Side-chain replacements in a nanobody against an S23 ribosomal protein

The target is the S23 ribosomal protein from Acidobacteriaceae, or possibly one domain of it: MQDFRQLAVWKRAHLLVLHIYEASEAMPEAERFGLLLNLRRTAISVASKIAEGSGRGSDAKFAIELRRSRAAITELEYLLLLSRDLGHLPETQFQSLTEEIVEVRKMISGLISRLTTAP

The starting nanobody, numbered sequentially along its chain, is: QWQLVESGGGLVQAGGSLRLSCTASGFPVSKYYMGWYRQTAGNEREWVAFIYKDGYTNYADSVKGRFTISRDNAKNTVYLQMNSLKPEDTAVYYCATTRLLRGRWYEYWGQGTPVTVSS

Predicted structure:
Amino acid sequence: MQDFRQLAVWKRAHLLVLHIYEASEAMPEAERFGLLLNLRRTAISVASKIAEGSGRGSDAKFAIELRRSRAAITELEYLLLLSRDLGHLPETQFQSLTEEIVEVRKMISGLISRLTTAP
Amino acid sequence: QWQLVESGGGLVQAGGSLRLSCTASGFPVSKYYMGWYRQTAGNEREWVAFIYKDGYTNYADSVKGRFTISRDNAKNTVYLQMNSLKPEDTAVYYCATTRLLRGRWYEYWGQGTPVTVSS
């Protein structure tokens, strides 16, 4: 059983979640049950699927959850773009968060490759 | 009154190093996201690096391994250590932060410090 706290990809994903919560503090009340809820739920899913996968007990099951995490981070990228375009996220923070997303997605993809690569 | 002042730019030969400084007044750099951006003539500003209040740092792919962002909370200053400089690094460098005030994001930028890397 692998401790997810020791996974580099989880550490980066967890920080991304914290940074998304911070950046979304300005979300207007009208978005509380729409964009804000979706943004935060999707960000949490990135990190939570990594943690869930690490506890599954096989590389194949881990890779399944990592693919779900990768799908979630792609949706997160869209939700950030939408937040910027609606004026809820300043351009400077949008750029820094997008780069965090790119980095975490690369780490997820690299881990999937290592878990599923045939000799 | 929030202000950011960049310094440390200049002319340097390729392969050389420079350290840029961004001194903040009106707020503590330790409590806010701080970023470095750069702009060449006729182009949009591009993100270079950031540091969050929790100390997390990240970099654009083009500068990873060569540039390091850091901060000194006692001097209220953020640094960009630029090593192994290339002519492509020639730009005006800006530091920036954002402020959440009454549900709105405000962006604050310095005046910029020019860096020229000669071949």

Nothing here is measured: all structures and effects on binding are computed predictions.

Round 1 makes the replacement Y56→F in the binder's CDR2, and the predicted effect is neutral relative to the parent sequence, meaning the best design so far. Phenylalanine keeps the ring of tyrosine and drops its hydroxyl. Neither version is placed on the target reliably enough for its contacts to be read, and the starting design remains the parent.

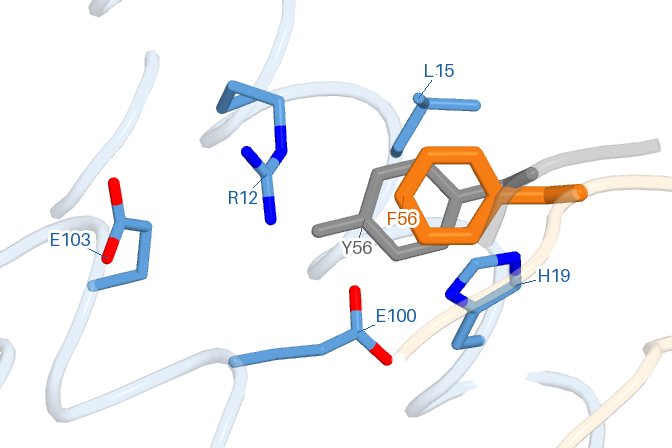
Binder Y56→F is shown with target R12, L15, H19 and E100, with the old side chain gray, the new one orange and target residues blue. Each close-up shows one of several predicted models, with close polar atoms joined by dashes; a bond that most other predictions lack is treated as absent in the text.

Round 2 tries K53→R, also in CDR2, and the variant underperforms in silico. The positive charge stays, but a flat, bulkier guanidinium group replaces the amine. With the binding geometry unresolved, no contact explains the decline. The binder keeps K53.

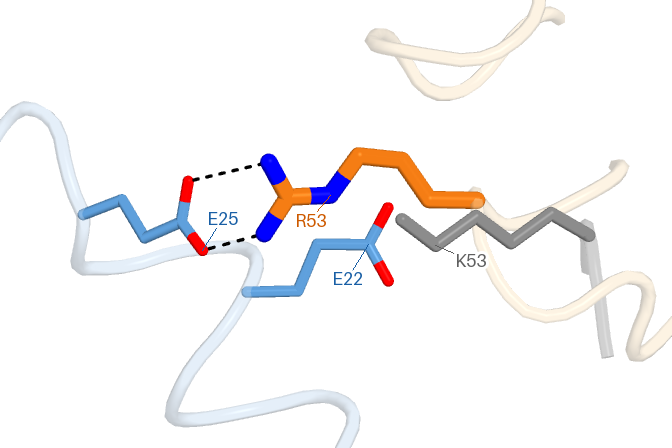
Binder K53→R is shown with target E22 and E25.

Round 3 combines Y33→F in CDR1 with Y56→R, a pair that the calculation disfavors. One replacement removes a hydroxyl, and the other exchanges a ring for a flexible, charged chain. The modelled complex is still uncertain, and either change could be responsible. Both are dropped.

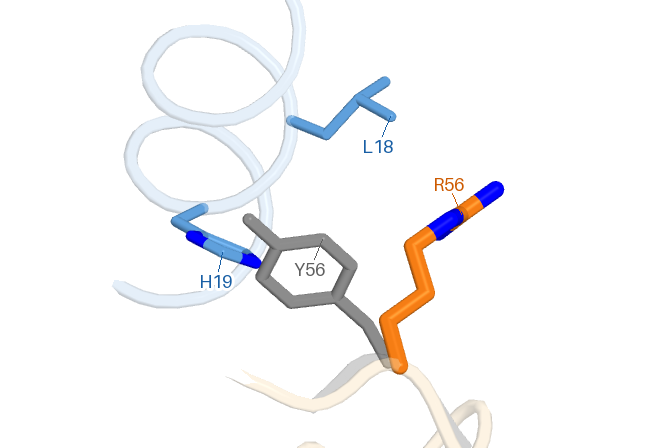
Binder Y56→R appears with target L18 and H19, with the old binder laid onto the new pose.

Round 4 pairs Y56→H with E107→N in CDR3, and the predicted effect is negative. The binder receives a smaller, more polar ring in one loop and loses a negative charge in another. There is no dependable structure to show which matters, and neither is retained.

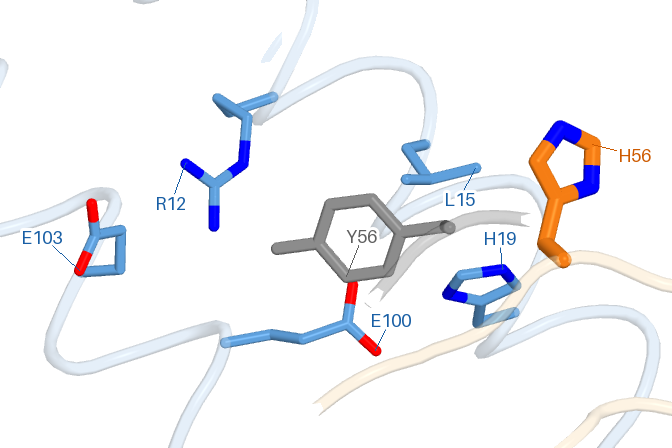
Binder Y56→H is drawn with target R12, L15, H19 and E100.

In round 5, T98→S in CDR3 is predicted to be tolerated, leaving the design about level with the parent sequence. Serine preserves the hydroxyl of threonine and gives up only a methyl group. The nanobody's placement remains unsettled, and it keeps T98.

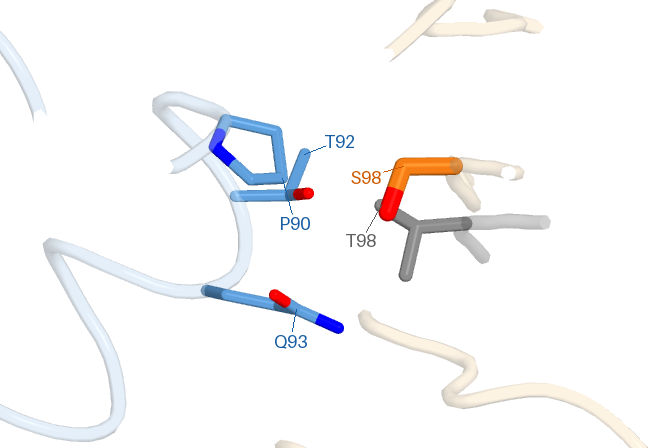
Binder T98→S is shown with target P90, T92 and Q93.

Round 6 makes Y52→F in CDR2, which is disfavored by the calculation. Since only a hydroxyl is removed, that group may be useful, although the structures are too uncertain to identify a partner for it. The tyrosine stays.

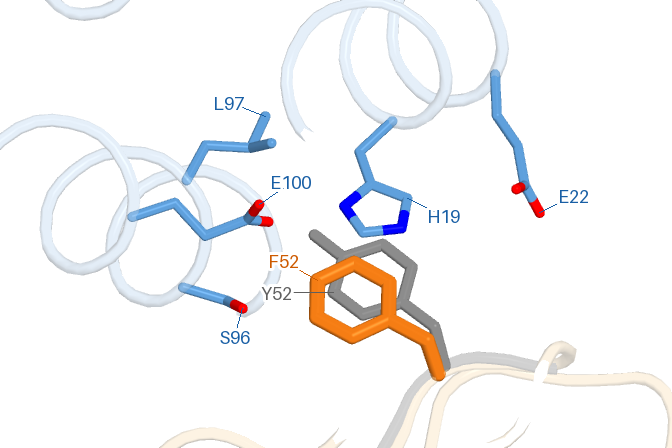
Binder Y52→F appears with target H19, S96, L97 and E100.

Round 7 introduces N58→R in CDR2 and W105→Y in CDR3, and together they underperform in silico. A short amide becomes a long cation, while a broad indole becomes a smaller phenol. Without a trustworthy pose or separate variants, the cost cannot be assigned, and both replacements are set aside.

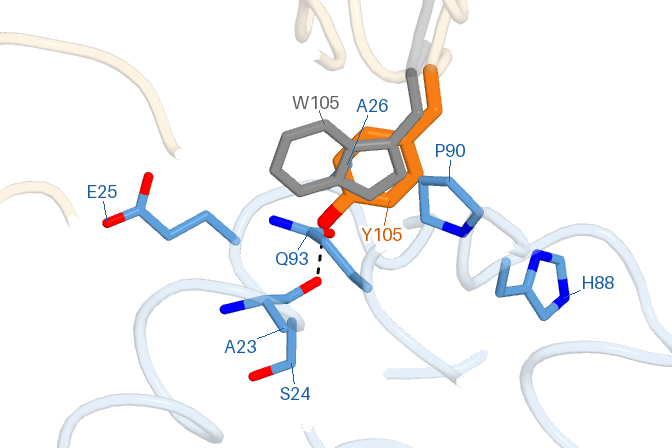
Binder W105→Y is drawn with target A23, A26, H88 and P90.

Round 8 reverses a charge in CDR3 with E107→R, and this is predicted to be damaging. Either the positive charge or the extra length of arginine could be unsuitable, but the ill-defined complex offers no explanation. The starting design is still the parent sequence.

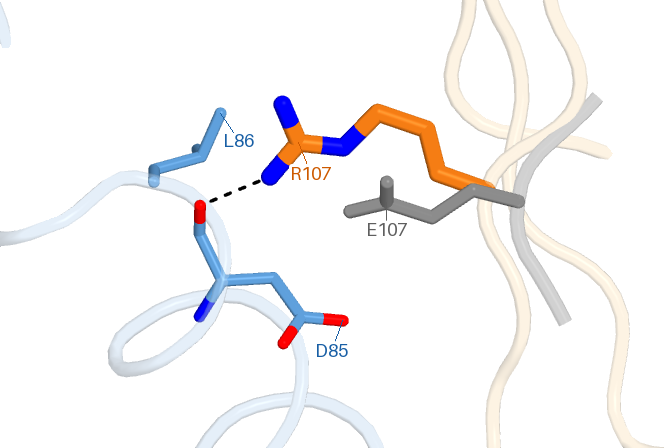
Binder E107→R appears with target D85 and L86, with the old binder superimposed on the new pose.

Round 9 makes Y33→S in CDR1, and the predicted effect is strongly positive. The nanobody now takes up a well-defined position, in which its S33 hydrogen-bonds to target E22. A plausible reading is that tyrosine is too bulky to let the surfaces meet, whereas serine offers the carboxylate a hydroxyl close to the binder's backbone. The phenylalanine of round 3, although not tried alone, would have kept that bulk. This variant becomes the parent sequence.

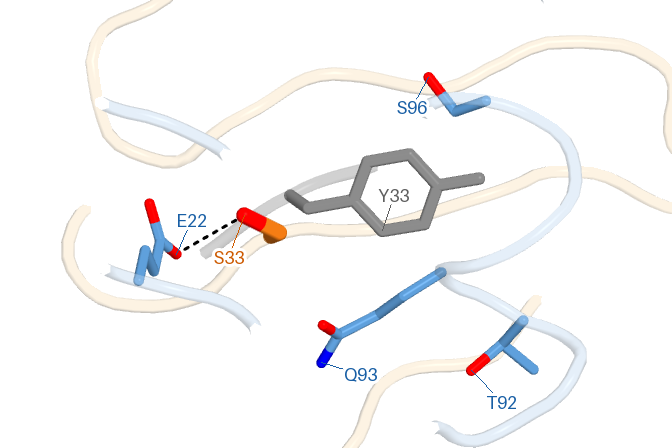
Binder Y33→S is shown with target E22, T92, Q93 and S96.

Round 10 combines Y56→F with L100→A in CDR3, and the pair outperforms the parent sequence in silico. Binder position 56 gives up a hydrogen bond to target R12, but its ring still lies against target R12, L15, H19 and E100, suggesting that packing matters more there than the hydroxyl. Binder L100 rests on target E25 and A26, whereas the shorter alanine reaches only A26.

Elsewhere, binder W105 gains contact with target L89. Target E103 loses its salt bridge with binder K64, but also its unfavorable proximity to binder D61. Y56→F alone is neutral in round 1, yet that parent has no settled pose, so the comparison cannot give L100→A the credit. Both replacements are carried forward.

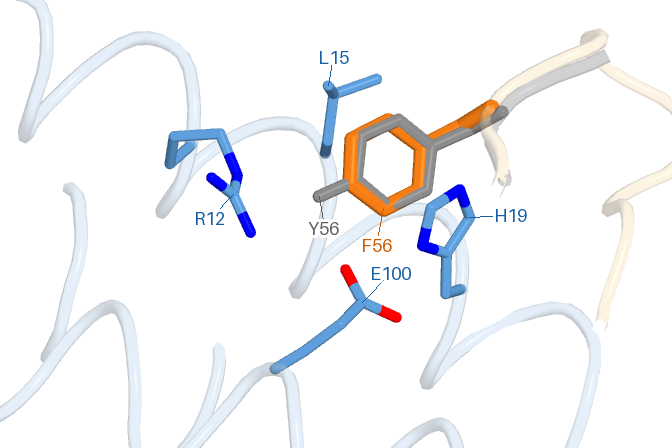
Binder Y56→F is drawn with target R12, L15, H19 and E100.

In round 11, D54→L in CDR2 is predicted to be severely damaging. Binder D54 hydrogen-bonds to target H19, while leucine, with no polar group to offer, lies against target L18 instead. In another loop, binder E107 loses its hydrogen bond to the backbone of target E91 and its packing against target T92. The aspartate may therefore help orient the whole nanobody, a job that a new hydrophobic contact apparently cannot do. D54 is kept.

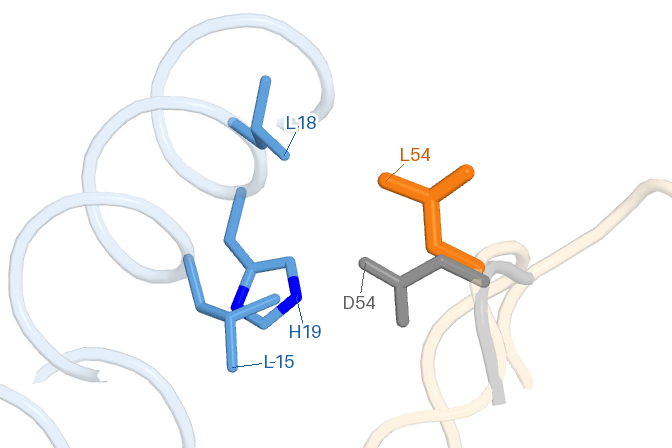
Binder D54→L appears with target L15, L18 and H19.

Round 12 tries G103→R in CDR3, and the calculation has no real preference. The glycine only grazes target A26, whereas arginine hydrogen-bonds to the backbone of target M27, rests on target P28 and forms a salt bridge with target E29. Added contacts need not improve a design: the cost of ordering and desolvating a long, charged side chain may cancel what they bring. The parent sequence retains G103.

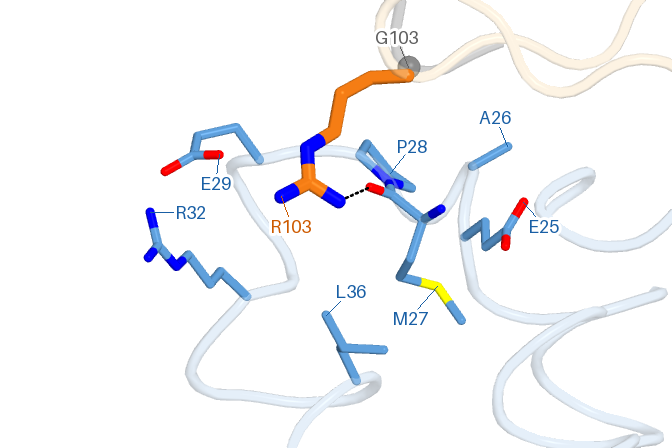
Binder G103→R is shown with target A26, M27, P28 and E29.

Round 13 makes Y52→S, and the variant underperforms in silico by a wide margin. In the parent, binder Y52 fits against target H19, L97 and E100 and hydrogen-bonds to target S96 and E100. With serine, the complex can no longer be modelled reliably. Serine has a hydroxyl but lacks the ring that fills the space and holds that group out to its partners. Together with Y52→F in round 6, this suggests that both ring and hydroxyl matter, and Y52 stays.

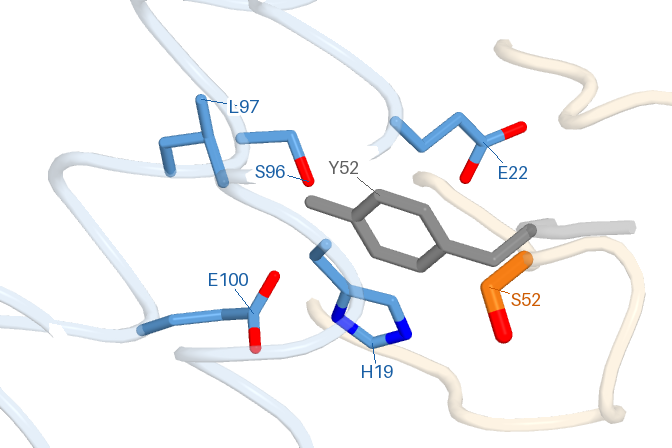
Binder Y52→S is drawn with target H19, S96, L97 and E100.

Round 14 pairs F50→T in CDR2 with E107→G, and the predicted effect is negative. Binder F50 covers target Q93 and S96, but threonine reaches only S96. Glycine at binder position 107 keeps no lasting contact, forfeiting the hydrogen bond to the backbone of target E91 and the packing against target T92. Binder W105 also exchanges target L89 for Q93. Both replacements thin the interface, so either could account for the loss, and neither is adopted.

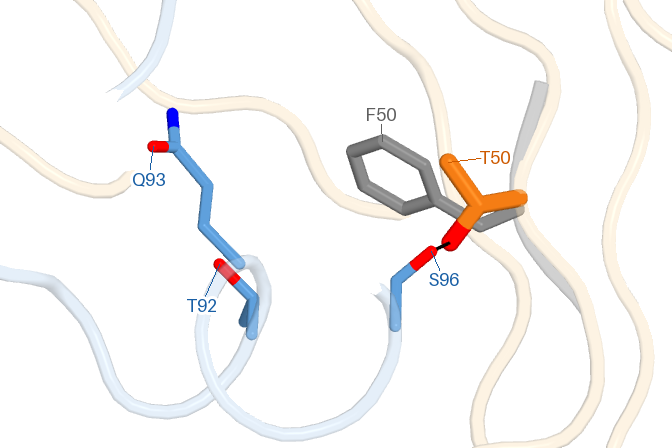
Binder F50→T appears with target T92, Q93 and S96.

Round 15 brings S33→G together with F56→D, a combination disfavored by the calculation. Glycine cannot supply the side-chain hydrogen bond to target E22 and merely brushes that residue. Binder D56 gains a salt bridge with target R12 and still meets target H19, but it loses the ring's contact with target L15 and puts a negative charge near target E100. Repulsion, reduced packing and the missing hydrogen bond may all contribute. The parent keeps S33 and F56.

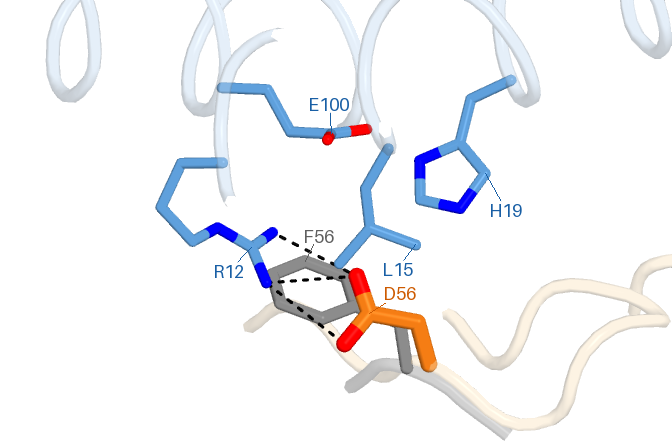
Binder F56→D is shown with target R12, L15, H19 and E100.

In round 16, G103→A is predicted to be tolerated, with no clear gain. The added methyl group extends a glancing contact with target A26 to target M27 and P28. Since glycine, alanine and arginine fare alike, this binder position seems to contribute little to the interface. Glycine remains.

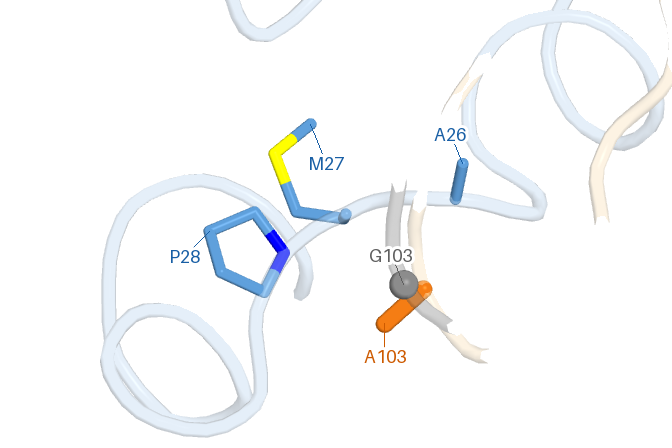
Binder G103→A is drawn with target A26, M27 and P28.

Round 17 combines N58→V with T98→A, and the pair is predicted to be advantageous. Binder N58 hydrogen-bonds to the backbone and side chain of target S96 and leans on target E99. Valine gives up those bonds and nestles against target S96, E99 and E100. Binder A98 keeps the threonine's contact with target P90 but not the one with target T92.

Even glutamates offer nonpolar surface along their carbon chains, and valine may use it without paying to strip water from an amide. That is only an inference, because neither replacement is tried alone. Both enter the parent sequence.

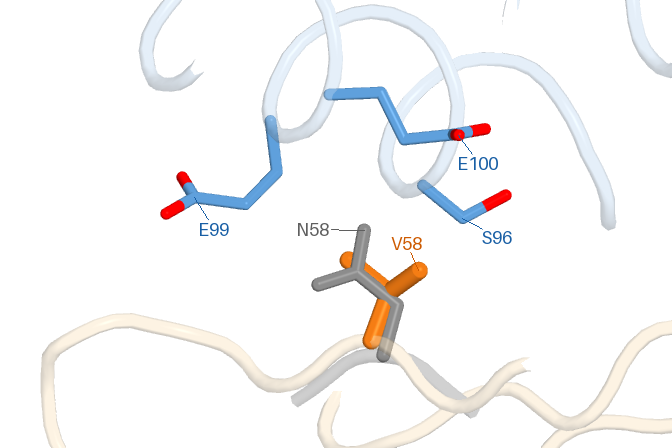
Binder N58→V appears with target S96, E99 and E100.

Round 18 tries F50→W with G103→L, and the variant underperforms in silico. The larger ring at binder position 50 keeps target S96 but shifts from target Q93 to T92, while binder L103 makes fuller contact with target A26 than glycine does. The earlier tolerance at position 103 casts suspicion on the tryptophan, although leucine is not tested separately and cannot be cleared. Neither is kept.

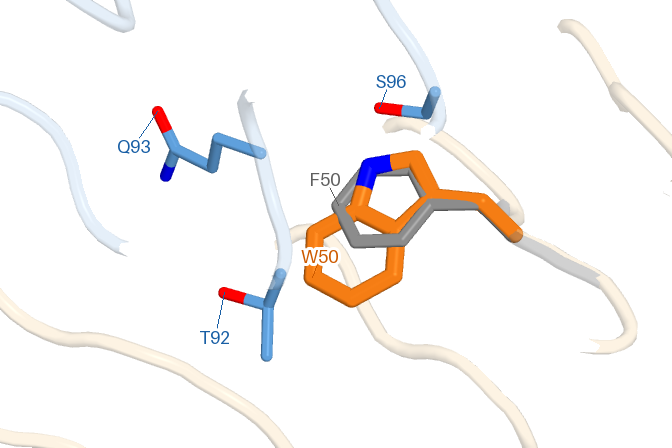
Binder F50→W is shown with target T92, Q93 and S96.

The best design overall comes from round 17 and carries Y33→S, Y56→F, N58→V, T98→A and L100→A. It far outperforms the starting design in silico, and its interface is predicted with confidence.

Its sequence is: QWQLVESGGGLVQAGGSLRLSCTASGFPVSKYSMGWYRQTAGNEREWVAFIYKDGFTVYADSVKGRFTISRDNAKNTVYLQMNSLKPEDTAVYYCATARALRGRWYEYWGQGTPVTVSS

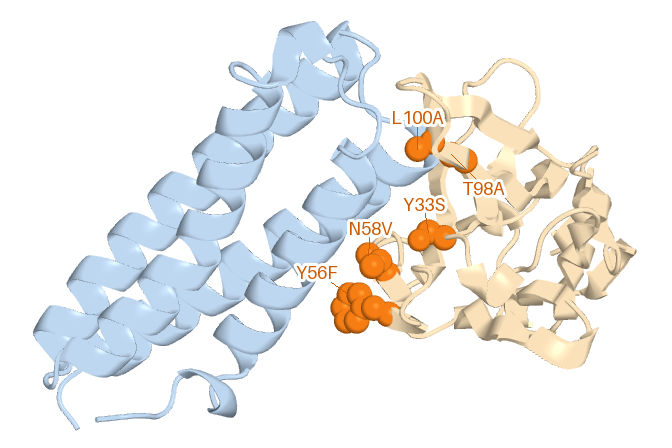
The whole final complex shows the target in pale blue and the binder in pale orange, with side chains that differ from the start as orange spheres.

Against this target, the predictions favor a small hydrogen-bonding side chain at binder position 33, where serine meets target E22 and gives the one large gain traceable to a single replacement. They also favor two polar anchors in CDR2: Y52, whose ring and hydroxyl together engage target H19, S96 and E100, and D54, which bonds to target H19. Around these, the preferred design has nonpolar side chains, with F50 on target Q93 and S96, F56 across target R12, L15, H19 and E100, and V58 on target S96, E99 and E100. Support for those three is less direct because it comes from paired replacements.

In CDR3, the calculations favor keeping E107, which bonds to the backbone of target E91 and T92, and, less certainly, W105, which spans target A23, A26, L89 and P90. Alanine suffices at binder positions 98 and 100. The modelled framework contributes too, though it is never varied: binder Y37 and W109 meet target T92, binder W47 lies on target Q95, S96 and E99, and binder K64 pairs with target E99.

On the binder, the predictions argue most clearly against a bulky ring at 33, loss of either ring or hydroxyl at 52, leucine at 54, and arginine at 53 or 107. More tentatively, they discourage a charge at 56 or a change of size at 50, and they show no reward for adding contacts at 103.